The target was a bacterial bifunctional deaminase-reductase C-terminal domain-containing protein from Mycoplasmatota, possibly represented by a single domain: MLRKTILYIAVSLDGMIAAPNDDLSYLNGYDDYELVKSSYQDLLNQIDTIMMGRKTYDYILKFDPWPYQGFDTYVVTSHVMPSLHATLTSETPSSLIKNLLKKEGKDIWVVGGSMLAQSLIKDDLIDEMVIATIPTLLGEGIRLFGDTKMNLDCTKVQYEKGLILATYQRKKV

The starting design was a 72-residue minibinder: MSEELRRLRQALGPEFLSIAFTAFLLRRSAFGDDDDDDDDDDEEEDLIEFMRSLLEARRARRARRARRRARR

The predicted pose of the binder on its target:
Amino acid sequence: MLRKTILYIAVSLDGMIAAPNDDLSYLNGYDDYELVKSSYQDLLNQIDTIMMGRKTYDYILKFDPWPYQGFDTYVVTSHVMPSLHATLTSETPSSLIKNLLKKEGKDIWVVGGSMLAQSLIKDDLIDEMVIATIPTLLGEGIRLFGDTKMNLDCTKVQYEKGLILATYQRKKV
Amino acid sequence: MSEELRRLRQALGPEFLSIAFTAFLLRRSAFGDDDDDDDDDDEEEDLIEFMRSLLEARRARRARRARRRARR
Repeated sequence: MLRKTILYIAVSLDGMIAAPNDDLSYLNGYDDYELVKSSYQDLLNQIDTIMMGRKTYDYILKFDPWPYQGFDTYVVTSHVMPSLHATLTSETPSSLIKNLLKKEGKDIWVVGGSMLAQSLIKDDLIDEMVIATIPTLLGEGIRLFGDTKMNLDCTKVQYEKGLILATYQRKKV
Repeated sequence: MSEELRRLRQALGPEFLSIAFTAFLLRRSAFGDDDDDDDDDDEEEDLIEFMRSLLEARRARRARRARRRARR
């Protein structure tokens, strides 16, 4: 089975990952659903590799113990240094992903931030999207997908108390 | 890890590291998430504010449901 790059996100019904000023309050009340817990466990069982930007890494470093023990973690940064929890690299996100996809292994989770995720989406390097849709119209906000055009196959849909969780696979042309 | 951050992580449970934390990490700022050398204290304060907001929302829901049951 071919390795896949996976995006795991929440969006509003109208496609925003956050309201203006990075406001995430639309997620309040949905974060502790059983479907959210089980989807996260499924993701962790599906992957062996995690990829993130430097700012994302700095946030996660505030936690002790490190929450992603047992995964091969890569951090894309121009300031490469030794790290206890991850391999820091100055490769571009697309170059790193292409090299990882040549190796045998399980899937690769692209954690964030938004610029790293957007660059991989634009380069057609996200194979699977697990999307929680929150039943809220935000009207304005921050779009992850922007003006990207791509066709997807929906392969799984689950529902819990207003939350829709769907899995999409990228269609190859 | 500070005592407050540890307390919040324990209170939110392992599901915190799922969709809500992922959304927090994916949120867009004007300058992105690249090699910015921002103050480390800012990251911890941001996390604490976010995690408190999640806990407050859970507690408010429980309080509203408790009041509704008491009226019945």

The binder's second helix lay across the site, reaching target strand residues Y8, I9, A10 and A132 and a surface formed by Y59, I60 and F63. Its third helix also covered target Y59 and F63, and an aspartate-rich loop between these helices passed target K55 and G113. All structures and binding effects described here were computed, not measured. Each round introduced substitutions into the baseline, the best binder up to that point.

## Round 1: D37I and E43I

With D37I and E43I, predicted binding was stronger. Loop residue 37, previously without a stable partner, now rested on target R54. In the third helix, I43 gave up the glutamate's salt bridge to target K55 but still lay against D58, Y59 and K62. Removing a negative charge beside target D58 may have helped, although the two effects were not separated. The pair became part of the baseline.

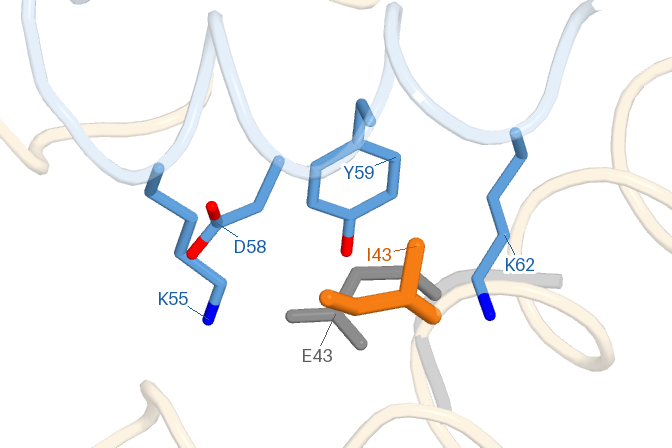
E43I beside target K55, D58, Y59 and K62, with the old side chain gray, the new one orange and target residues blue. Throughout, dashed lines are the polar contacts of just the one model drawn; the discussion ignores those that don't recur across predictions.

## Round 2: E15H and D38V

Computed binding went up after E15H and D38V, and both were kept. H15 touched target K37, as the glutamate had. V38 replaced an unengaged loop aspartate and settled against target K55, while binder D34 gained backbone hydrogen bonds to target R54 and K55. The loop may have become better anchored.

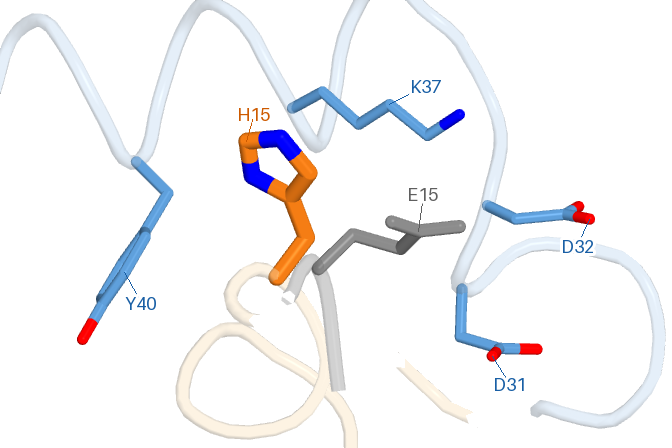
E15H with target D31, D32, K37 and Y40.

## Round 3: R28V

R28V was superior by the score and was carried forward. This second-helix position traded a salt bridge with target D22 for packing against Y59 and a backbone hydrogen bond to K55. Binder S29 also bonded to the backbone of target S114. A compact nonpolar side chain apparently let the helix sit more favorably.

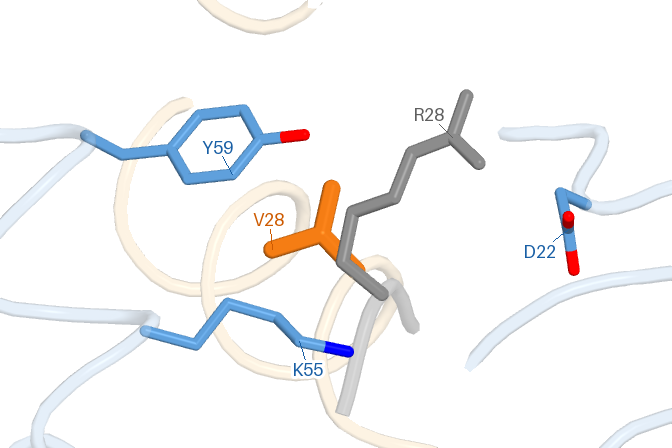
R28V with target D22, K55 and Y59.

## Round 4: S18I

S18I weakened predicted binding and was dropped. The serine, just before the second helix, had rested on target Y40, whereas isoleucine only grazed Q41. The binder shifted, gaining contacts with target P67 and Y68 but losing others at K37, Y40 and P65. The branched side chain may have been too bulky here.

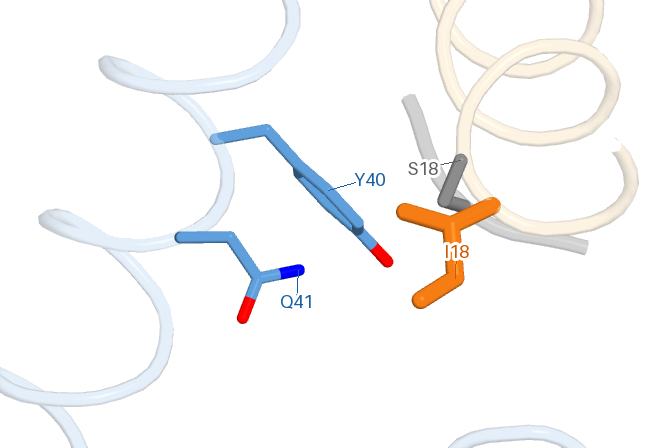
S18I near target Y40 and Q41, with the old binder superimposed on the new pose.

## Round 5: L17N and I19L

The design carrying L17N and I19L was less likely to bind, by the model, and the baseline stood. Polar N17 moved to target D31, abandoning the leucine's packing on Y40 and P67 and its backbone hydrogen bond to Y40. L19 stayed against target Y8, A10, V36 and A132 but no longer reached I9. Either loss could have mattered.

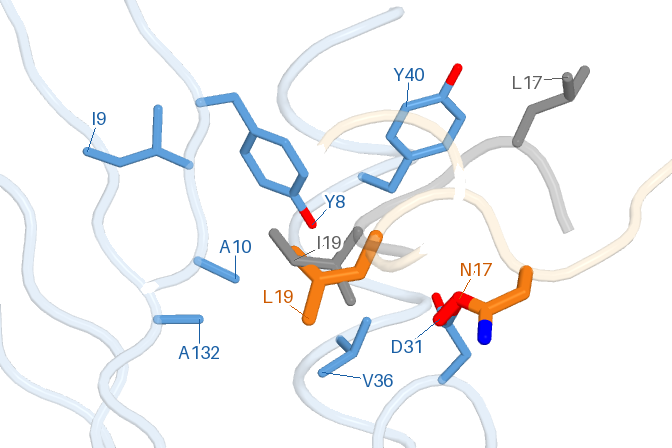
L17N and I19L with target Y8, I9, A10, D31, V36, Y40 and A132.

## Round 6: D34E

D34E left computed binding essentially unchanged and was not adopted. The longer loop side chain formed hydrogen bonds to target T56 and the G113 backbone. However, its backbone bond to target R54 disappeared, as did the one between binder V28 and target K55, so gains and losses may have cancelled.

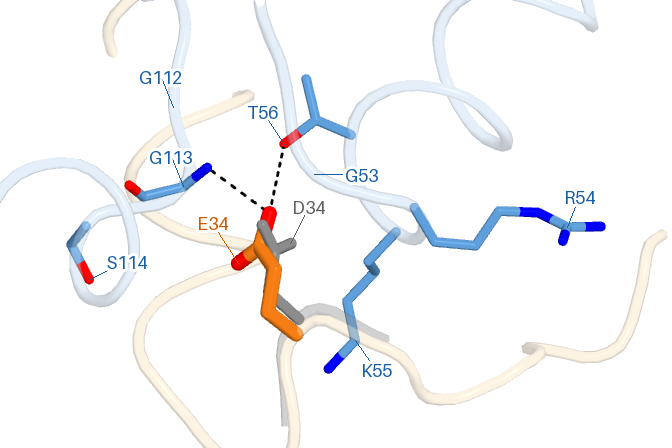
D34E among target G53, R54, K55, T56, G113 and S114.

## Round 7: I19V and V28R

Predicted binding was far weaker with I19V and V28R, and neither was retained. The model could not place the binder reliably, leaving no new contacts to interpret. Because V28R restored the arginine, this variant differed from the round 2 design only by I19V. That suggested a real cost to shortening the side chain that faced target Y8, I9 and A10.

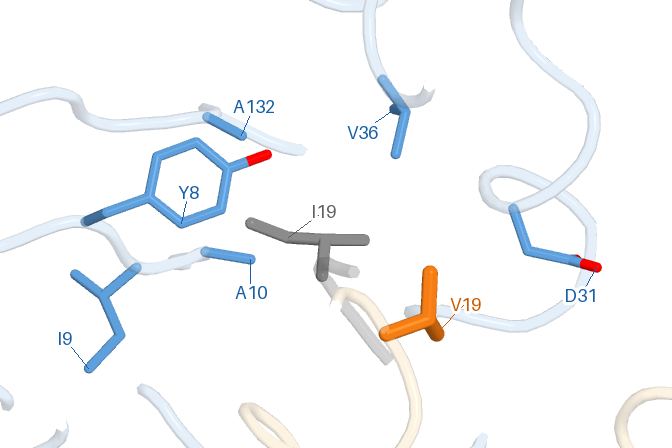
I19V with target Y8, I9, A10, D31, V36 and A132.

## Round 8: L26W and L47I

L26W with L47I was inferior by the score and was set aside. In the second helix, L26 had touched target I9 and S114. Tryptophan reached Y8, A10, V36 and A132, the surface binder I19 had occupied, and the binder moved. In the third helix, I47 kept target K62 and F63 but lost Y59.

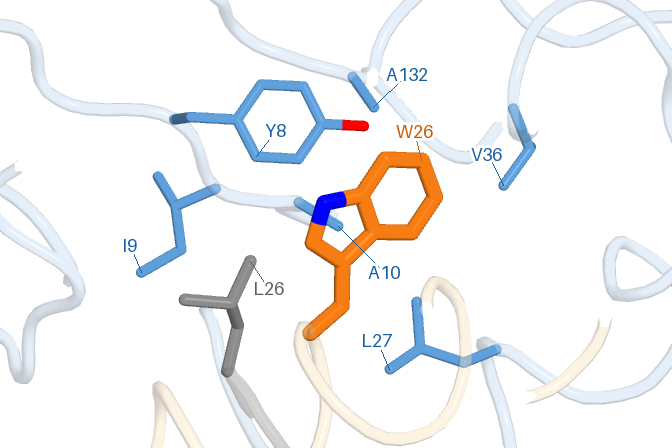
L26W with target Y8, I9, A10, L27, V36 and A132, the old binder overlaid on the new pose.

## Round 9: L17M, I19Y, D34H and I43M

Combining L17M, I19Y, D34H and I43M sent computed binding sharply down, so the baseline remained. The methionines preserved most earlier contacts. Y19, however, lost target I9 and D31, and H34 lay against target R54 and H79 without the aspartate's backbone hydrogen bonds. Binder D35 also lost its bond to target T77. Poorer strand packing and a loosened loop were both plausible causes.

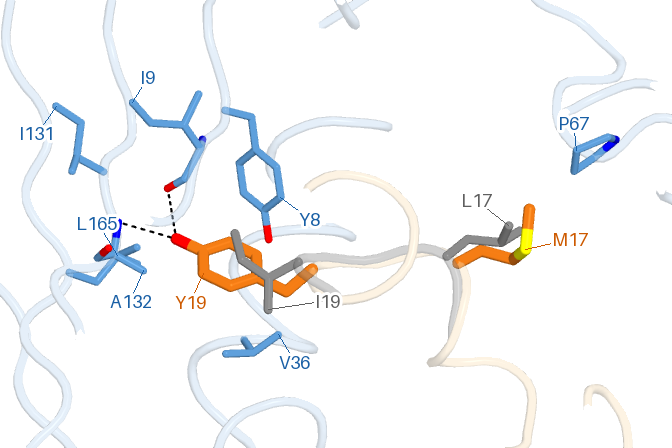
I19Y and L17M with target Y8, I9, V36, P67 and A132.

## Round 10: F21K and L47Y

By the model, F21K and L47Y made the design much less likely to bind, and both were discarded. No dependable pose emerged. Binder F21 had covered target I60 and F63, and L47 had covered Y59, K62 and F63. A charge and a larger ring may have disrupted this shared, largely hydrophobic patch.

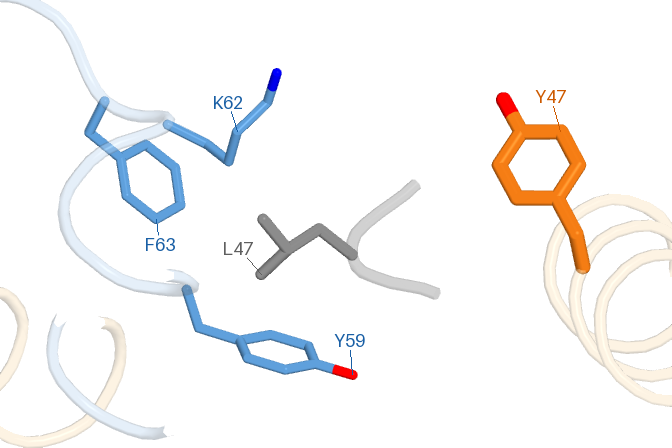
L47Y near target Y59, K62 and F63, with the variant superimposed on the earlier pose.

## Round 11: L26W

L26W alone gave weaker predicted binding and was not kept. As in round 8, tryptophan spread over target Y8, I9, A10, L27, V36 and A132, and the displaced binder lost contacts at target K37, Y40 and P65. The ring was thus sufficient to lower the prediction, probably by crowding the second helix out of position.

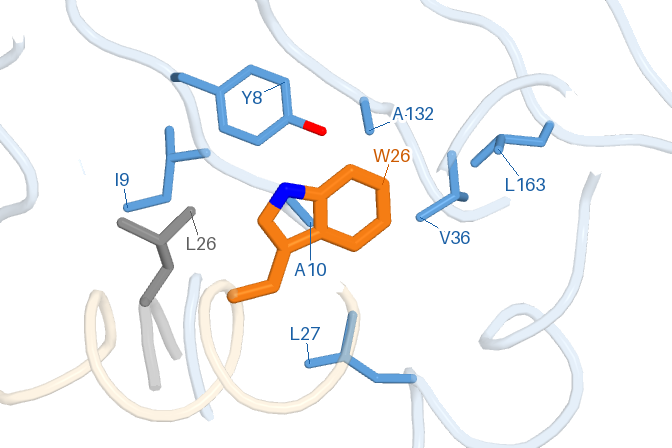
L26W with target Y8, I9, A10, L27, V36 and A132, the old binder overlaid on the new pose.

## Round 12: T22H, F31R, D34E and D36E

Computed binding rose with T22H, F31R, D34E and D36E, which together formed the new baseline. In the second helix, H22 kept target W109, added Y40 and hydrogen-bonded to Y68. In the loop, R31 exchanged packing on target I142 for a salt bridge with D22 and a backbone bond to K55. E36, formerly a marginal aspartate, paired with target K55.

E34 bonded to the backbone of target S114, M115 and L116, at the start of a helix, where exposed amide groups typically suit a carboxylate. Since D34E alone had been neutral, any benefit from it presumably depended on the accompanying substitutions.

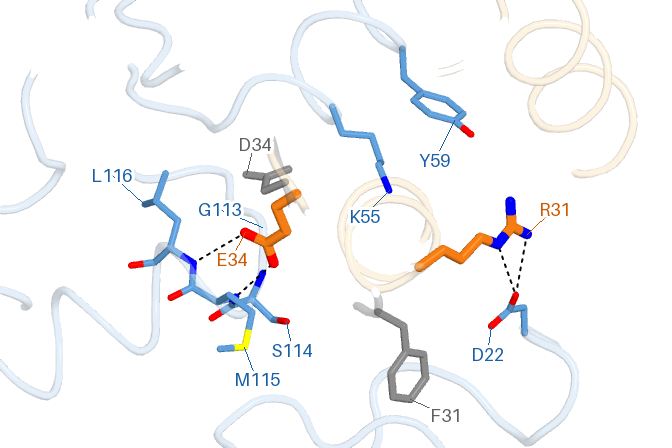
D34E and F31R with target D22, K55, Y59, G113, S114, M115 and L116.

## Round 13: I19T and I43P

I19T and I43P were markedly inferior by the score and were not adopted. The smaller, polar T19 kept target Y8 and A10 but lost I9 and V36. P43 lost target D58, and salt bridges from binder D40 and E44 to target K62 vanished, perhaps because proline distorted the third helix.

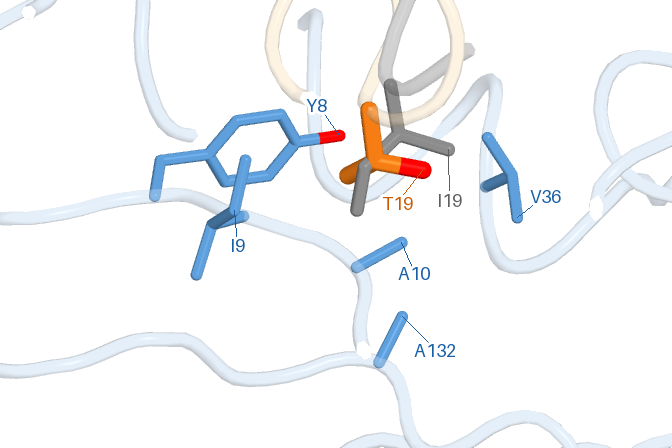
I19T with target Y8, I9, A10, V36 and A132.

## Round 14: E34D and I37E

After E34D and I37E, predicted binding was weaker, leaving the baseline in place. The shorter D34 still bonded to the backbone of target L116, but no longer to S114 or M115. E37 found no lasting partner where isoleucine had lain against target R54 and H79. Both changes may have loosened the loop's hold.

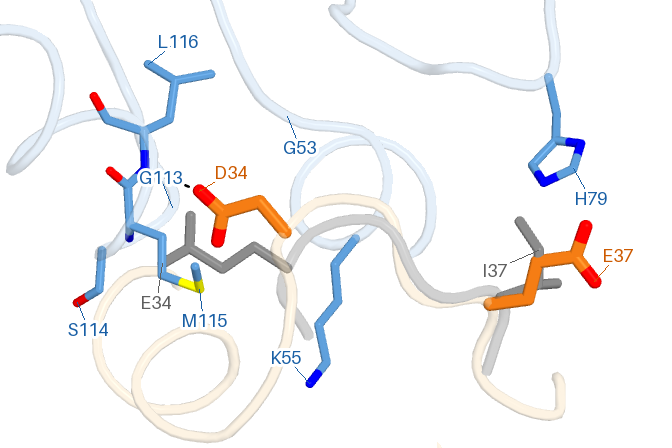
E34D and I37E with target K55, H79, G113, S114, M115 and L116.

## Round 15: D35Q and I37Y

D35Q and I37Y lowered computed binding greatly and were dropped. The aspartate had hydrogen-bonded to target T77 and S78, including the S78 backbone, whereas glutamine merely brushed them. Y37 made no consistent contact in place of the packing on target R54 and H79. Two neighboring loop anchors were lost together, so their contributions remained unresolved.

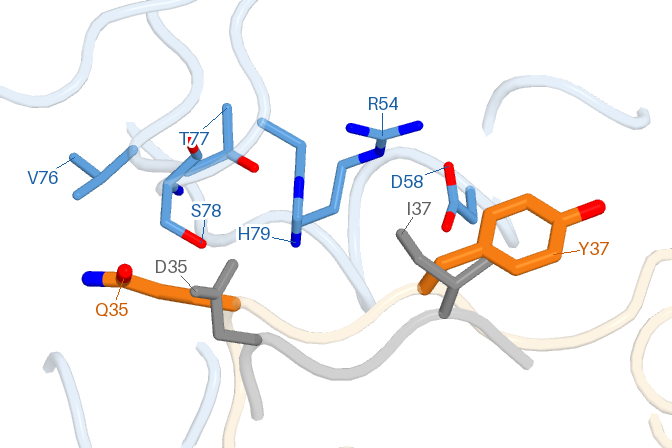
D35Q and I37Y with target R54, D58, V76, T77, S78 and H79.

## Round 16: I19L and E34M

With I19L and E34M, the model rated the design less likely to bind, and it was not retained. L19 touched target A132 but again missed I9. M34 kept the backbone bond to target K55 and rested on L116, but lacked a carboxylate and lost the hydrogen bonds to S114, M115 and L116.

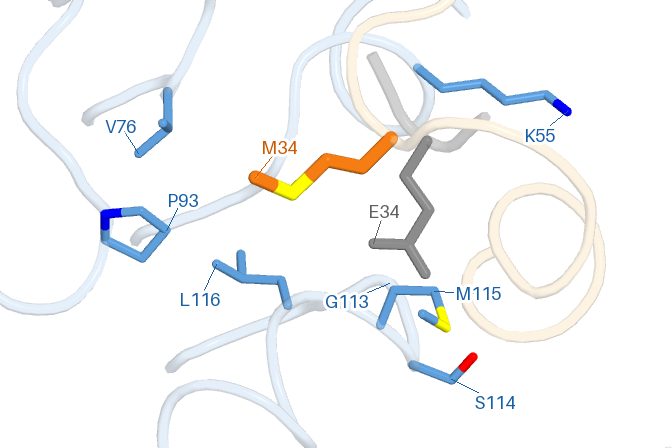
E34M with target K55, G113, S114, M115 and L116.

## Round 17: L17H and R31I

Predicted binding weakened with L17H and R31I, and the baseline was unchanged. H17 reproduced the leucine's contacts with target Y40 and P67. I31 kept its backbone bond to target K55 but could not pair with D22, and binder R27 also lost a bond to D22. These polar losses offered a possible explanation, though L17H could not be excluded.

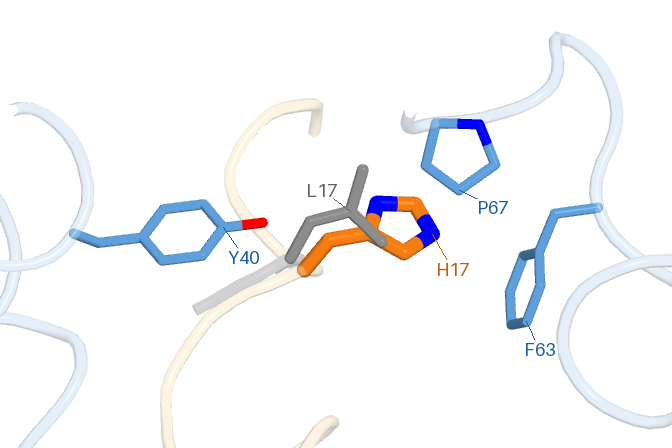
L17H with target Y40, F63 and P67.

## The resulting design and its interface

The best design came from round 12 and carried T22H, E15H, R28V, F31R, D34E, D36E, D37I, D38V and E43I. Its predicted binding was far stronger than at the start, and its interface was modelled with confidence.

Its sequence was: MSEELRRLRQALGPHFLSIAFHAFLLRVSARGDEDEIVDDDDIEEDLIEFMRSLLEARRARRARRARRRARR

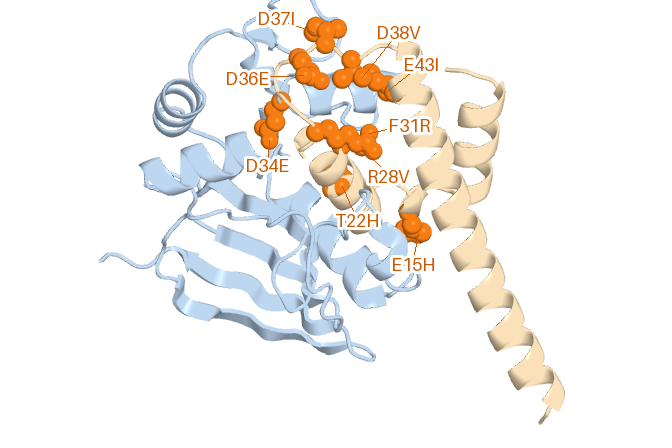
The final complex, with the target pale blue, the binder pale orange and side chains that differ from the start as orange spheres.

The predictions favored closely fitted hydrophobic side chains on the binder's helices. Isoleucine at 19 suited target Y8, I9, A10 and V36, and every replacement, though always accompanied by another substitution, fared worse. Leucine at 26 was preferred to tryptophan. Binder F21, V28, I43 and L47 covered the target surface around Y59, I60, K62 and F63, while H22 supplied a polar ring beside target Y40, Y68 and W109.

In the binder loop, the predictions favored charges with specific partners, although this evidence came mostly from combined substitutions. R31 met target D22, E34 met the S114 to L116 backbone, D35 met T77 and S78, and E36 met K55. Small branched hydrophobes at binder positions 37 and 38 lay against target R54, H79 and K55, where aspartates had found no steady partner. The modelled results argued against extra bulk at binder positions 18 and 26, and more tentatively against a charge at 21, proline at 43 and the removal of the loop's polar anchors.